# Designing a minibinder against the flagellar chaperone FliS

The site on the bacterial flagellar secretion chaperone FliS posed a problem of mixed chemistry. Its helices displayed isoleucine, valine, methionine and tyrosine side chains among charged groups and amides. A binder had to cover the nonpolar surface without stripping water from polar groups and leaving them unpaired.

The target sequence: MKKNPFQKYKNTSVESASREKLLLMMYEGAIKYVKKALLAIENQNIAERGMNVGYAYDVIMELNNTLNHEVGGEVAKNLEQLYLFMTTELIKANINADKEKLQSVLKILETLYDGWVQAIEKLKKEATAS

The starting design, an 83-residue minibinder: DDDDDDDDEEEEFRRIFEELDARAAKGEIGEEEFEKLVRELEEFVDDMDDEELEELADFLAEAKSPRLRRALKRMINDKAAER

This is the structural model for those sequences.
Amino acid sequence: MKKNPFQKYKNTSVESASREKLLLMMYEGAIKYVKKALLAIENQNIAERGMNVGYAYDVIMELNNTLNHEVGGEVAKNLEQLYLFMTTELIKANINADKEKLQSVLKILETLYDGWVQAIEKLKKEATAS
Amino acid sequence: DDDDDDDDEEEEFRRIFEELDARAAKGEIGEEEFEKLVRELEEFVDDMDDEELEELADFLAEAKSPRLRRALKRMINDKAAER
Repeated sequence: MKKNPFQKYKNTSVESASREKLLLMMYEGAIKYVKKALLAIENQNIAERGMNVGYAYDVIMELNNTLNHEVGGEVAKNLEQLYLFMTTELIKANINADKEKLQSVLKILETLYDGWVQAIEKLKKEATAS
Repeated sequence: DDDDDDDDEEEEFRRIFEELDARAAKGEIGEEEFEKLVRELEEFVDDMDDEELEELADFLAEAKSPRLRRALKRMINDKAAER
């Protein structure tokens, strides 16, 4: 009878930690690919630009696919809007090598990443400080 | 070569896109028909300039079908690489 609540807590905690690690790695990957696309524009390398824009696009779409709208509500909806805005800007930037659009995407990604890192660190501090 | 309205081509593209997206998102389209409609969309894309391709990127953001998003993304990227 009481065994189920304890089992549920343990499974939930493990899944949350793995999910958070994957989330941060995906952001780091997308940021890397956008930076490489910016460098490719500077080097006038059309093939590298398209490849890295495509990789960044794919990672951001996977982030979008992982949104839990049932739990996240308005926050998930706002994140979806940001992710779709960024993927649109990535495609447009690759059409005409627009550094400003890539820089805007990079800024949004870094802002979101920073927010996740701070939230995770706060949770870790609360767990250890108790 | 402009006896037709250019606006009719955009409306035709939108009609094909919306039908394909809705059916593919529901899993109500076979592989052969999906590819046929994708090729029809490609014919429109082949003639697009940069501004039209940017407008197409907005359609990409609206697509609900992952299969269609991948196809449109590839079309746009191929056109961008021709530069």

All structures and binding effects described here were computed, and none was measured.

The binder met the target with its third and fourth helices. Each variant was compared with the parent, meaning the best design up to that point, and every substitution was made in the binder.

## 1. Lys73His

Binder Lys73, in helix 4, lay against target Gly54 and Tyr57, hydrogen-bonded to the Gly54 backbone and formed a salt bridge with target Asp58. All told, the Lys73His variant was predicted to bind more weakly.

Histidine touched target Tyr57 and Ile91 but made neither polar interaction. In this setting, the packing of a shorter, mostly neutral side chain apparently did not repay that loss.

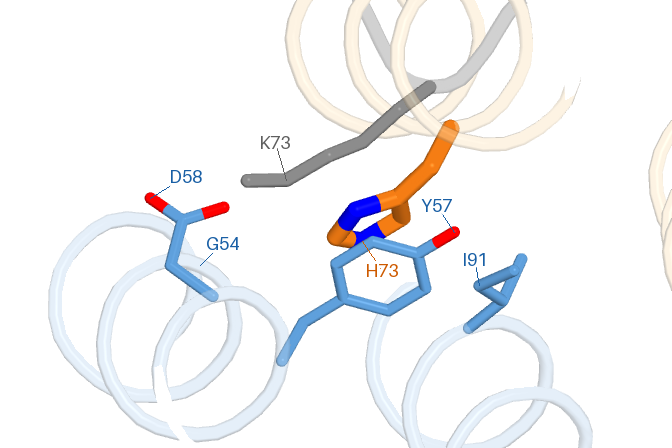
Lys73His beside target Gly54, Tyr57, Asp58 and Ile91, with the old side chain gray, the new one orange and target residues blue. Dashes in these pictures mark polar contacts in a single prediction; the text follows the consensus of the predictions, so the two can differ.

## 2. Asp50Glu and Ala80Lys

Binder Asp50, in helix 3, touched target Ile95, and binder Ala80, in helix 4, touched target Asn94. With Asp50Glu and Ala80Lys, predicted binding weakened greatly.

The variant could not be placed reliably on the target. Both side chains grew, so crowding was plausible, but their effects could not be separated.

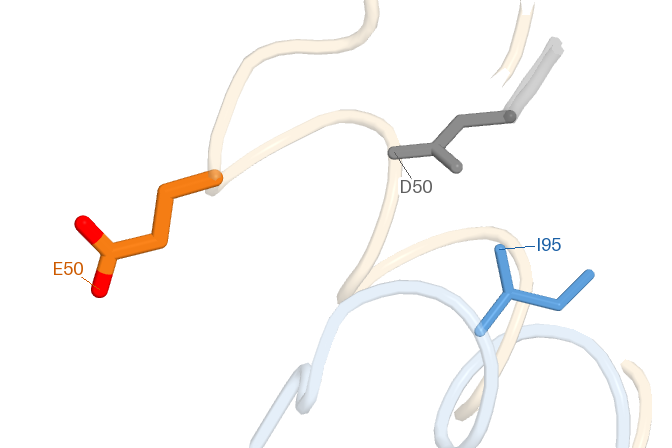
Asp50Glu near target Ile95, with the variant laid onto the parent's pose.

## 3. Arg69Asp, Lys73Phe and Ala80Lys

Along binder helix 4, Arg69 rested on target Met61, Lys73 engaged target Gly54, Tyr57 and Asp58, and Ala80 met target Asn94. The three substitutions were predicted to make a looser binder than the parent.

The bound arrangement was uncertain. Phenylalanine could not have kept the lysine's salt bridge, and aspartate put negative charge near an acidic stretch of the target; either might have contributed.

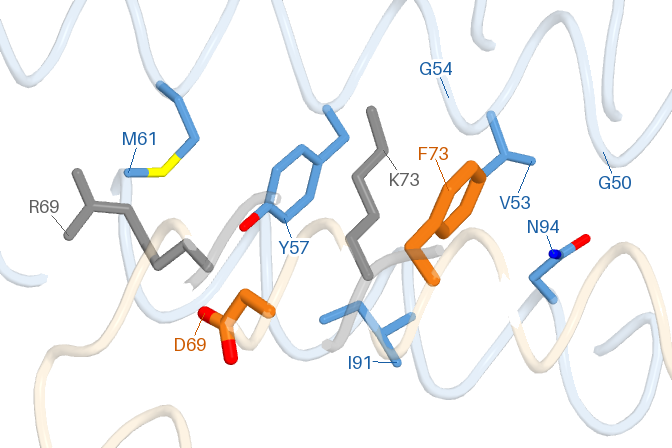
Lys73Phe and Arg69Asp with target residues including Gly54, Tyr57, Met61 and Ile91.

## 4. Arg69Asn

Here binder Arg69, which leaned on target Met61, was replaced alone. In the modelled complex, Arg69Asn was an affinity-reducing change.

Asparagine packed against target Tyr57 and hydrogen-bonded to it, while binder Lys73 gained contact with target Ile91. The Met61 contact disappeared. The new hydrogen bond may not have covered the cost of taking the amide out of water.

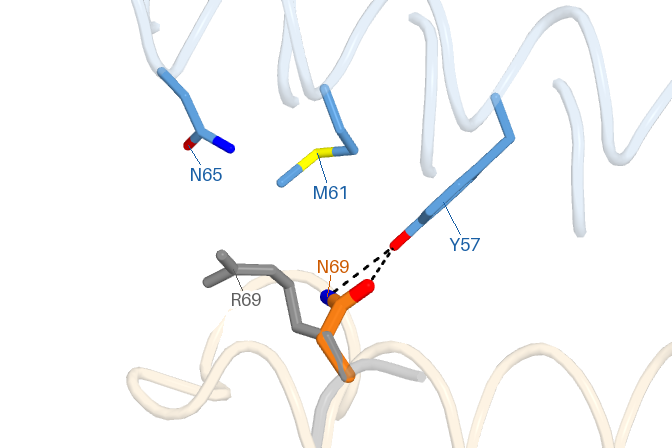
Arg69Asn beside target Tyr57, Met61 and Asn65.

## 5. Leu60Ile and Arg69Tyr

Binder Leu60, in helix 3, sat against target Tyr57 and Ile91, and binder Arg69 against target Met61. With Leu60Ile and Arg69Tyr in the binder, the complex was expected to be far less stable.

No dependable binding geometry emerged. Isoleucine's branch near the backbone or tyrosine's rigid ring could have disturbed the fit.

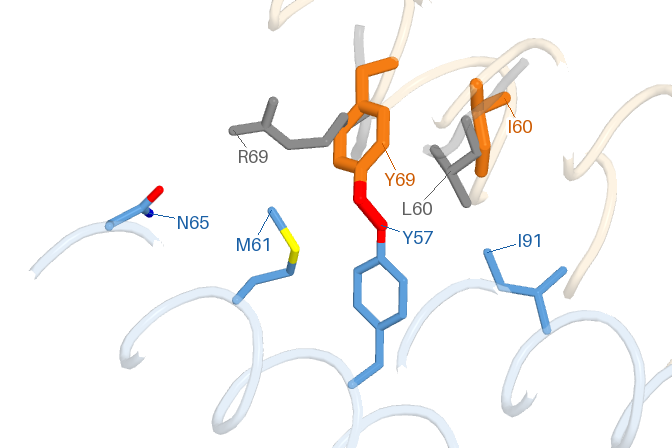
Arg69Tyr and Leu60Ile with target Tyr57, Met61, Asn65 and Ile91.

## 6. Arg69Tyr

Tyrosine again replaced binder Arg69 next to target Met61, this time with binder Leu60 intact. Overall, the variant was predicted to bind much more weakly.

Its position on the target was again unresolved. Tyrosine alone therefore sufficed for a large loss, perhaps because its ring could not bend aside as arginine could. The effect of Leu60Ile remained unknown.

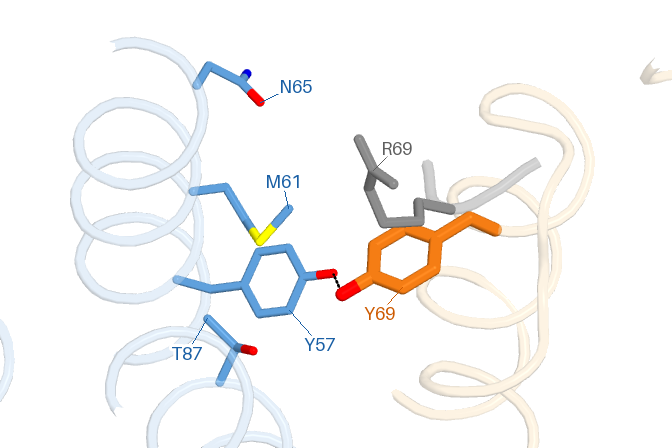
Arg69Tyr with target Tyr57, Met61, Asn65 and Thr87.

## 7. Ala57Lys and Arg83Lys

Binder Ala57, in helix 3, nestled against target Ile91 and Lys92, whereas the binder's terminal Arg83 only grazed target Ile46 and Ile95. With lysine at both positions, computed binding weakened sharply.

There was no trustworthy structure to inspect. Ala57Lys was the likelier cause, since it put a long, positive side chain beside a target lysine, but it was not tested alone.

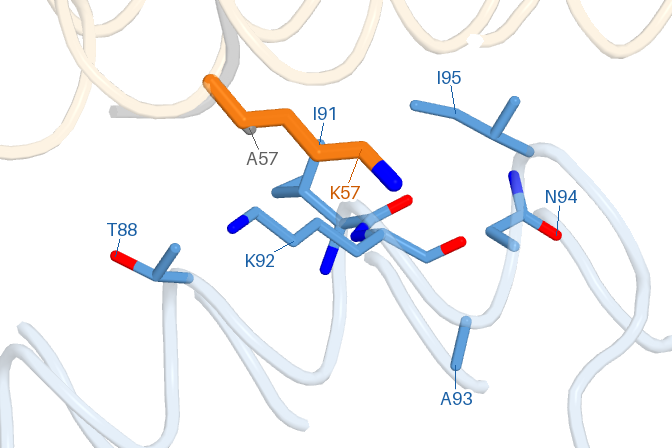
Ala57Lys laid onto the parent's pose, near target Thr88, Ile91, Lys92 and Ile95.

## 8. Leu53Val and Glu54Gln

In binder helix 3, Leu53 covered target Ile95, while Glu54 lay along target Lys92 and hydrogen-bonded to target Asn96. Leu53Val and Glu54Gln together were predicted to give a much looser binder.

The complex could not be modelled with confidence. Valine's shorter reach and the loss of negative charge beside the target lysine were both possible reasons.

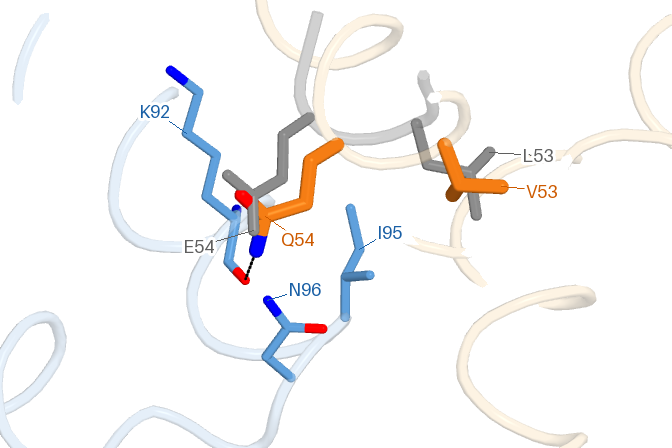
Glu54Gln and Leu53Val with target Lys92, Ile95 and Asn96.

## 9. Asp50Asn and Arg69Ala

The parent was still the starting design, with binder Asp50 on target Ile95 and binder Arg69 on target Met61. In the computed complex, Asp50Asn with Arg69Ala was an affinity-enhancing change, and both were carried forward.

Asparagine kept the Ile95 contact and added a hydrogen bond to target Asn96; alanine made no lasting contact. A neutral amide may have suited the nonpolar neighbor better than a carboxylate, and alanine avoided both ring bulk and a polar group to bury. Neither substitution could be credited alone.

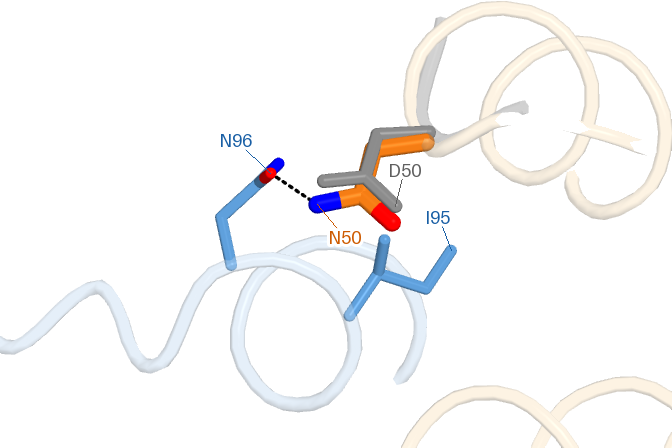
Asp50Asn beside target Ile95 and Asn96.

## 10. Ala80Arg

In the new parent, binder Ala80 touched target Asn94 and made a backbone hydrogen bond to target Arg49. Once the binder acquired Ala80Arg, the complex was predicted to be much less stable.

No reliable placement was found. As both Ala80Lys variants had also fared poorly, a long cation probably did not suit this spot, through crowding or repulsion from target Arg49.

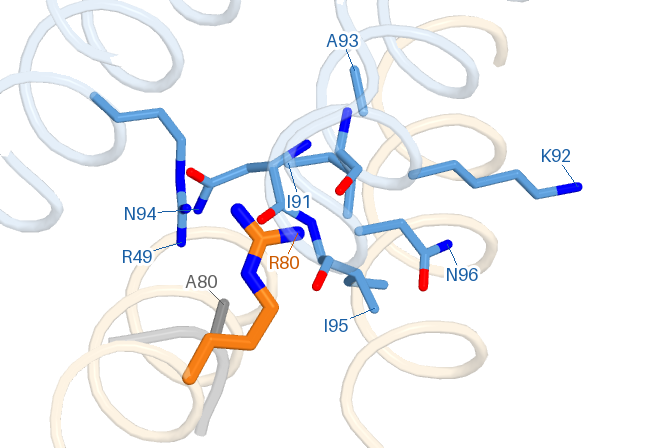
Ala80Arg laid onto the parent's pose, near target Arg49, Asn94 and Ile95.

## 11. Lys73His and Ala80Val

Binder Lys73 still engaged target Gly54, Tyr57 and Asp58, and binder Ala80 met target Arg49 and Asn94. All told, the Lys73His and Ala80Val variant was predicted to bind about as well as the parent, which was retained.

Histidine again traded polar bonds for contact with target Tyr57 and Ile91. Valine touched target Asn94 and Ile95 without the backbone hydrogen bond, and binder Leu60 lost target Tyr57. Gains and losses may have cancelled.

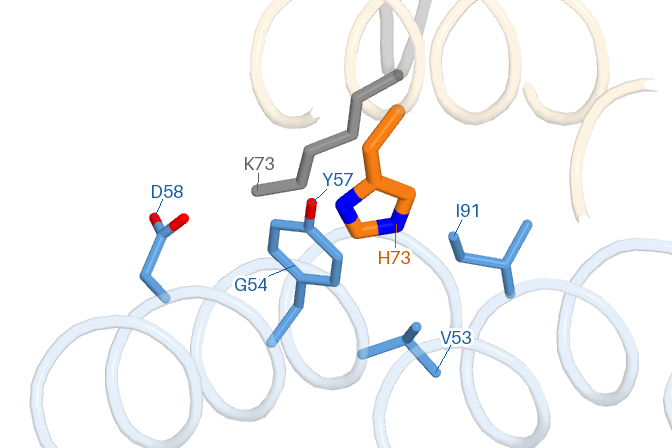
Lys73His with target Val53, Gly54, Tyr57, Asp58 and Ile91.

## 12. Ala57Leu, Leu60Lys and Ala61Arg

On binder helix 3, Ala57 contacted target Ile91 and Lys92, Leu60 contacted target Tyr57 and Ile91, and Ala61 brushed target Thr88. With these three substitutions, modelled binding weakened.

Leucine kept the partners of position 57, lysine hydrogen-bonded to target Tyr57 in place of packing, and arginine scarcely reached the target. Elsewhere, binder Glu54 lost target Ile95, binder Ile76 lost target Ile91, and the salt bridge from binder Asp58 to target Lys92 broke. The longer side chains may have wedged the surfaces apart.

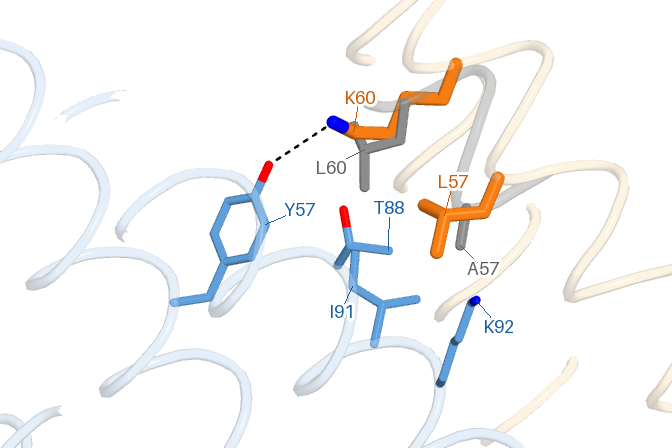
Ala57Leu and Leu60Lys with target Tyr57, Thr88, Ile91 and Lys92.

## 13. Leu60Trp, Ile76Tyr and Ala81Gln

Binder Leu60 met target Tyr57 and Ile91. In helix 4, binder Ile76 covered target Ile91 and Ile95, and binder Ala81 skimmed target Ile46. The three substitutions were expected to make a far looser binder.

The model gave no credible bound arrangement. Two large aromatic rings might have overfilled the space around target Ile91, although no single substitution could be blamed.

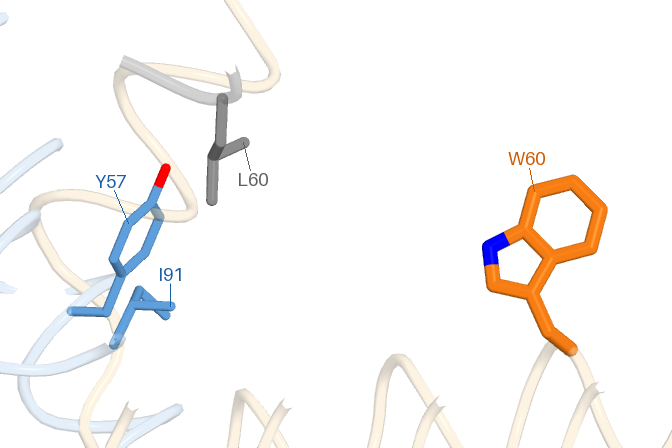
Leu60Trp laid onto the parent's pose, beside target Tyr57 and Ile91.

## 14. Phe59Met, Lys73His and Asn77Arg

Binder Phe59, in helix 3, had no persistent target contact. In helix 4, binder Lys73 engaged target Gly54, Tyr57 and Asp58, and binder Asn77 hydrogen-bonded to target Asn94. Together the substitutions enhanced predicted affinity, and all three passed into the new parent.

Histidine lay against target Tyr57 and Ile91, both of which binder Leu60 ceased to touch. Arginine settled on target Gly54, where the lack of a side chain presumably left room, and methionine made no steady contact. Since Lys73His had hurt alone and been neutral with Ala80Val, its value seemed to depend on the surrounding residues.

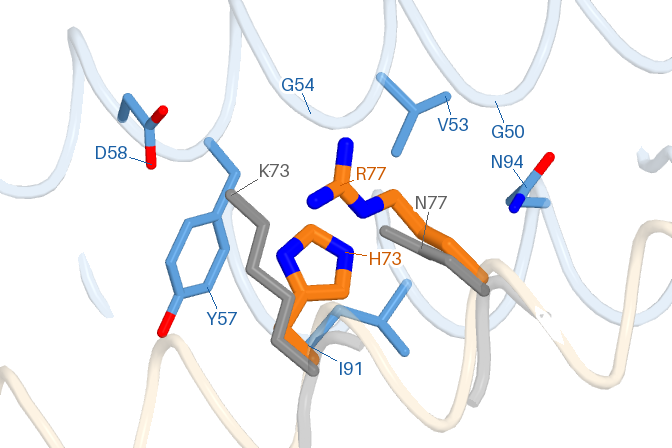
Lys73His and Asn77Arg with target residues including Gly54, Tyr57, Asp58, Ile91 and Asn94.

## 15. Arg70His

Binder Arg70, in helix 4, made only glancing contact with target Tyr57 and Asp58. With Arg70His in the binder, the complex was predicted to be far less stable.

Histidine packed against target Tyr57, but binder Glu54 and Ala57 both lost their packing against target Lys92. Removing a positive charge near target Asp58 may have weakened attraction and let the binder shift.

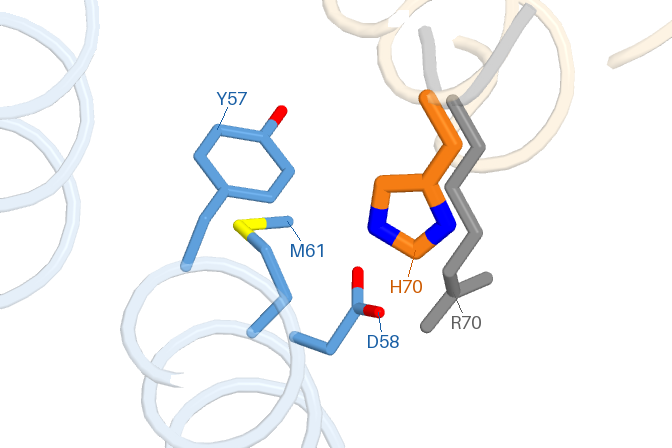
Arg70His beside target Tyr57, Asp58 and Met61.

## 16. Pro66Met

Binder Pro66, early in helix 4, had no consistent contact with the target. All told, the Pro66Met variant was predicted to bind more strongly, and it became the parent.

Methionine reached target Met61 and Asn65, and binder His73 gained contact with target Val53. The flexible, nonpolar side chain probably helped by extending the interface along the target helix, though removing proline might also have altered the backbone.

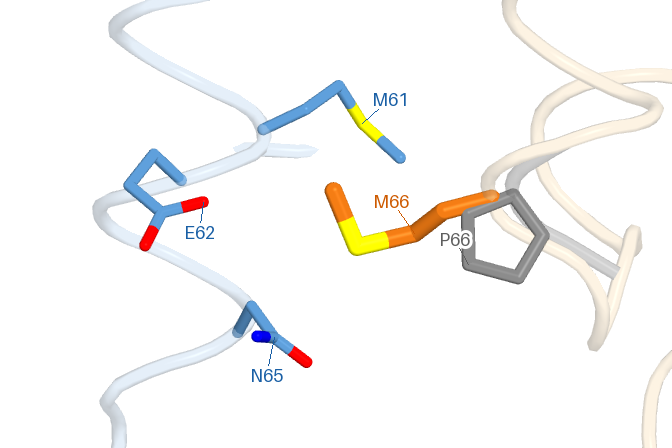
Pro66Met beside target Met61, Glu62 and Asn65.

## 17. Ala61Asn

Binder Ala61 lay just within reach of target Leu84 and Thr88. With Ala61Asn, predicted binding weakened greatly.

Asparagine formed a hydrogen bond to target Thr88, so the contacts did not explain the loss. Partial burial of the amide and asparagine's weaker preference for helices were possible costs.

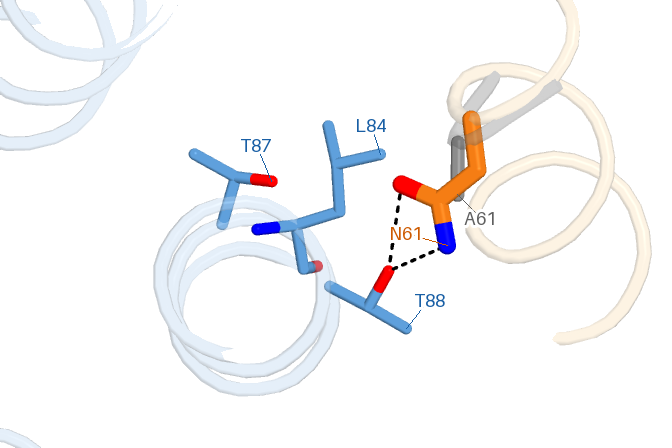
Ala61Asn beside target Leu84, Thr87 and Thr88.

## 18. Glu54Ala

Binder Glu54 rested on target Lys92 and hydrogen-bonded to target Asn96. Glu54Ala was predicted to make the design a much looser binder than its parent.

Alanine still touched the lysine but could not form the hydrogen bond. This suggested that the carboxylate mattered, through that bond and perhaps through attraction to the lysine's charge.

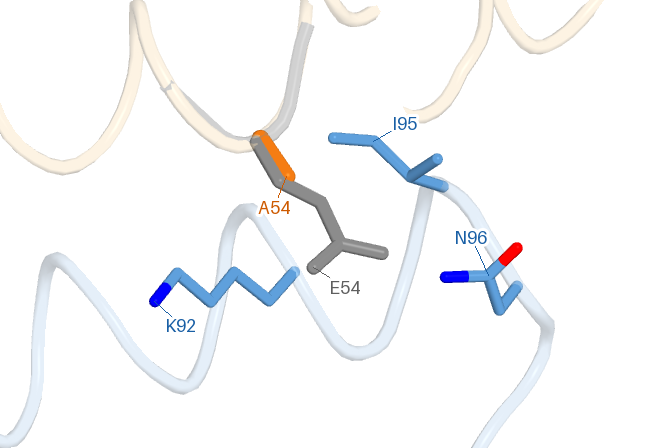
Glu54Ala beside target Lys92, Ile95 and Asn96.

## 19. Leu53Trp, Arg70Tyr and Ile76Val

Binder Leu53 touched target Ile95, binder Ile76 touched target Ile91 and Ile95, and binder Arg70 now formed a salt bridge with target Asp58. The three substitutions together greatly reduced computed affinity.

The variant's placement was uncertain. Tyrosine could not have preserved the salt bridge, and enlarging one aliphatic residue while shrinking the other may have spoiled the fit around target Ile95.

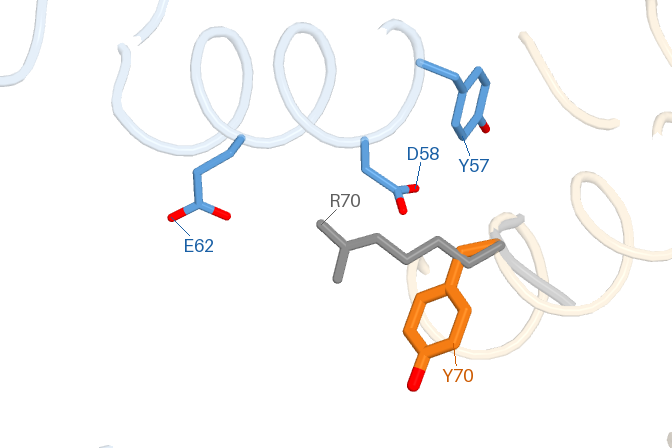
Arg70Tyr laid onto the parent's pose, near target Tyr57, Asp58 and Glu62.

## The resulting design and the target's preferences

The best design was variant 16: DDDDDDDDEEEEFRRIFEELDARAAKGEIGEEEFEKLVRELEEFVDDMDNEELEELADMLAEAKSMRLARALHRMIRDKAAER

It carried Asp50Asn, Phe59Met, Pro66Met, Arg69Ala, Lys73His and Asn77Arg. Its interface was modelled with confidence, and it was predicted to bind far better than the starting design.

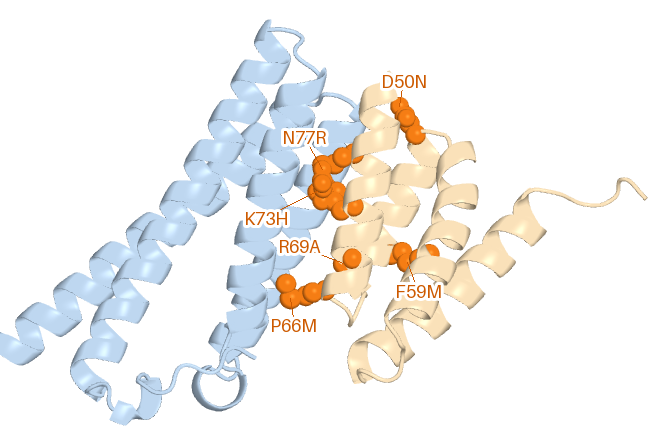
The whole final complex, with the target pale blue, the binder pale orange and side chains that differ from the start as orange spheres.

The predictions favored closely fitted nonpolar side chains over target Ile91 and Ile95, supplied by binder Leu53, Ala57 and Ile76, although these were only ever changed alongside other positions. Complementary charges flanked this patch: binder Glu54 met target Lys92 and Asn96, binder Asp58 paired with target Lys92, and binder Arg70 paired with target Asp58. Single substitutions supported keeping the acid at binder position 54 and the cation at 70, and placing methionine at 66 to reach target Met61 and Asn65.

Other preferences rested on combined substitutions. These were a neutral amide at binder position 50 beside target Ile95, alanine at 69, histidine at 73 against target Val53, Tyr57 and Ile91, and arginine at 77 across target Gly50 and Gly54.

The predictions disfavored tyrosine or asparagine at binder position 69, asparagine in place of alanine at 61, and long cations at 80, where a small side chain suited the contact with target Asn94. Combinations that put large aromatic rings or lysine against the target's isoleucine patch also fared poorly, and an added hydrogen bond was not by itself enough to improve predicted binding.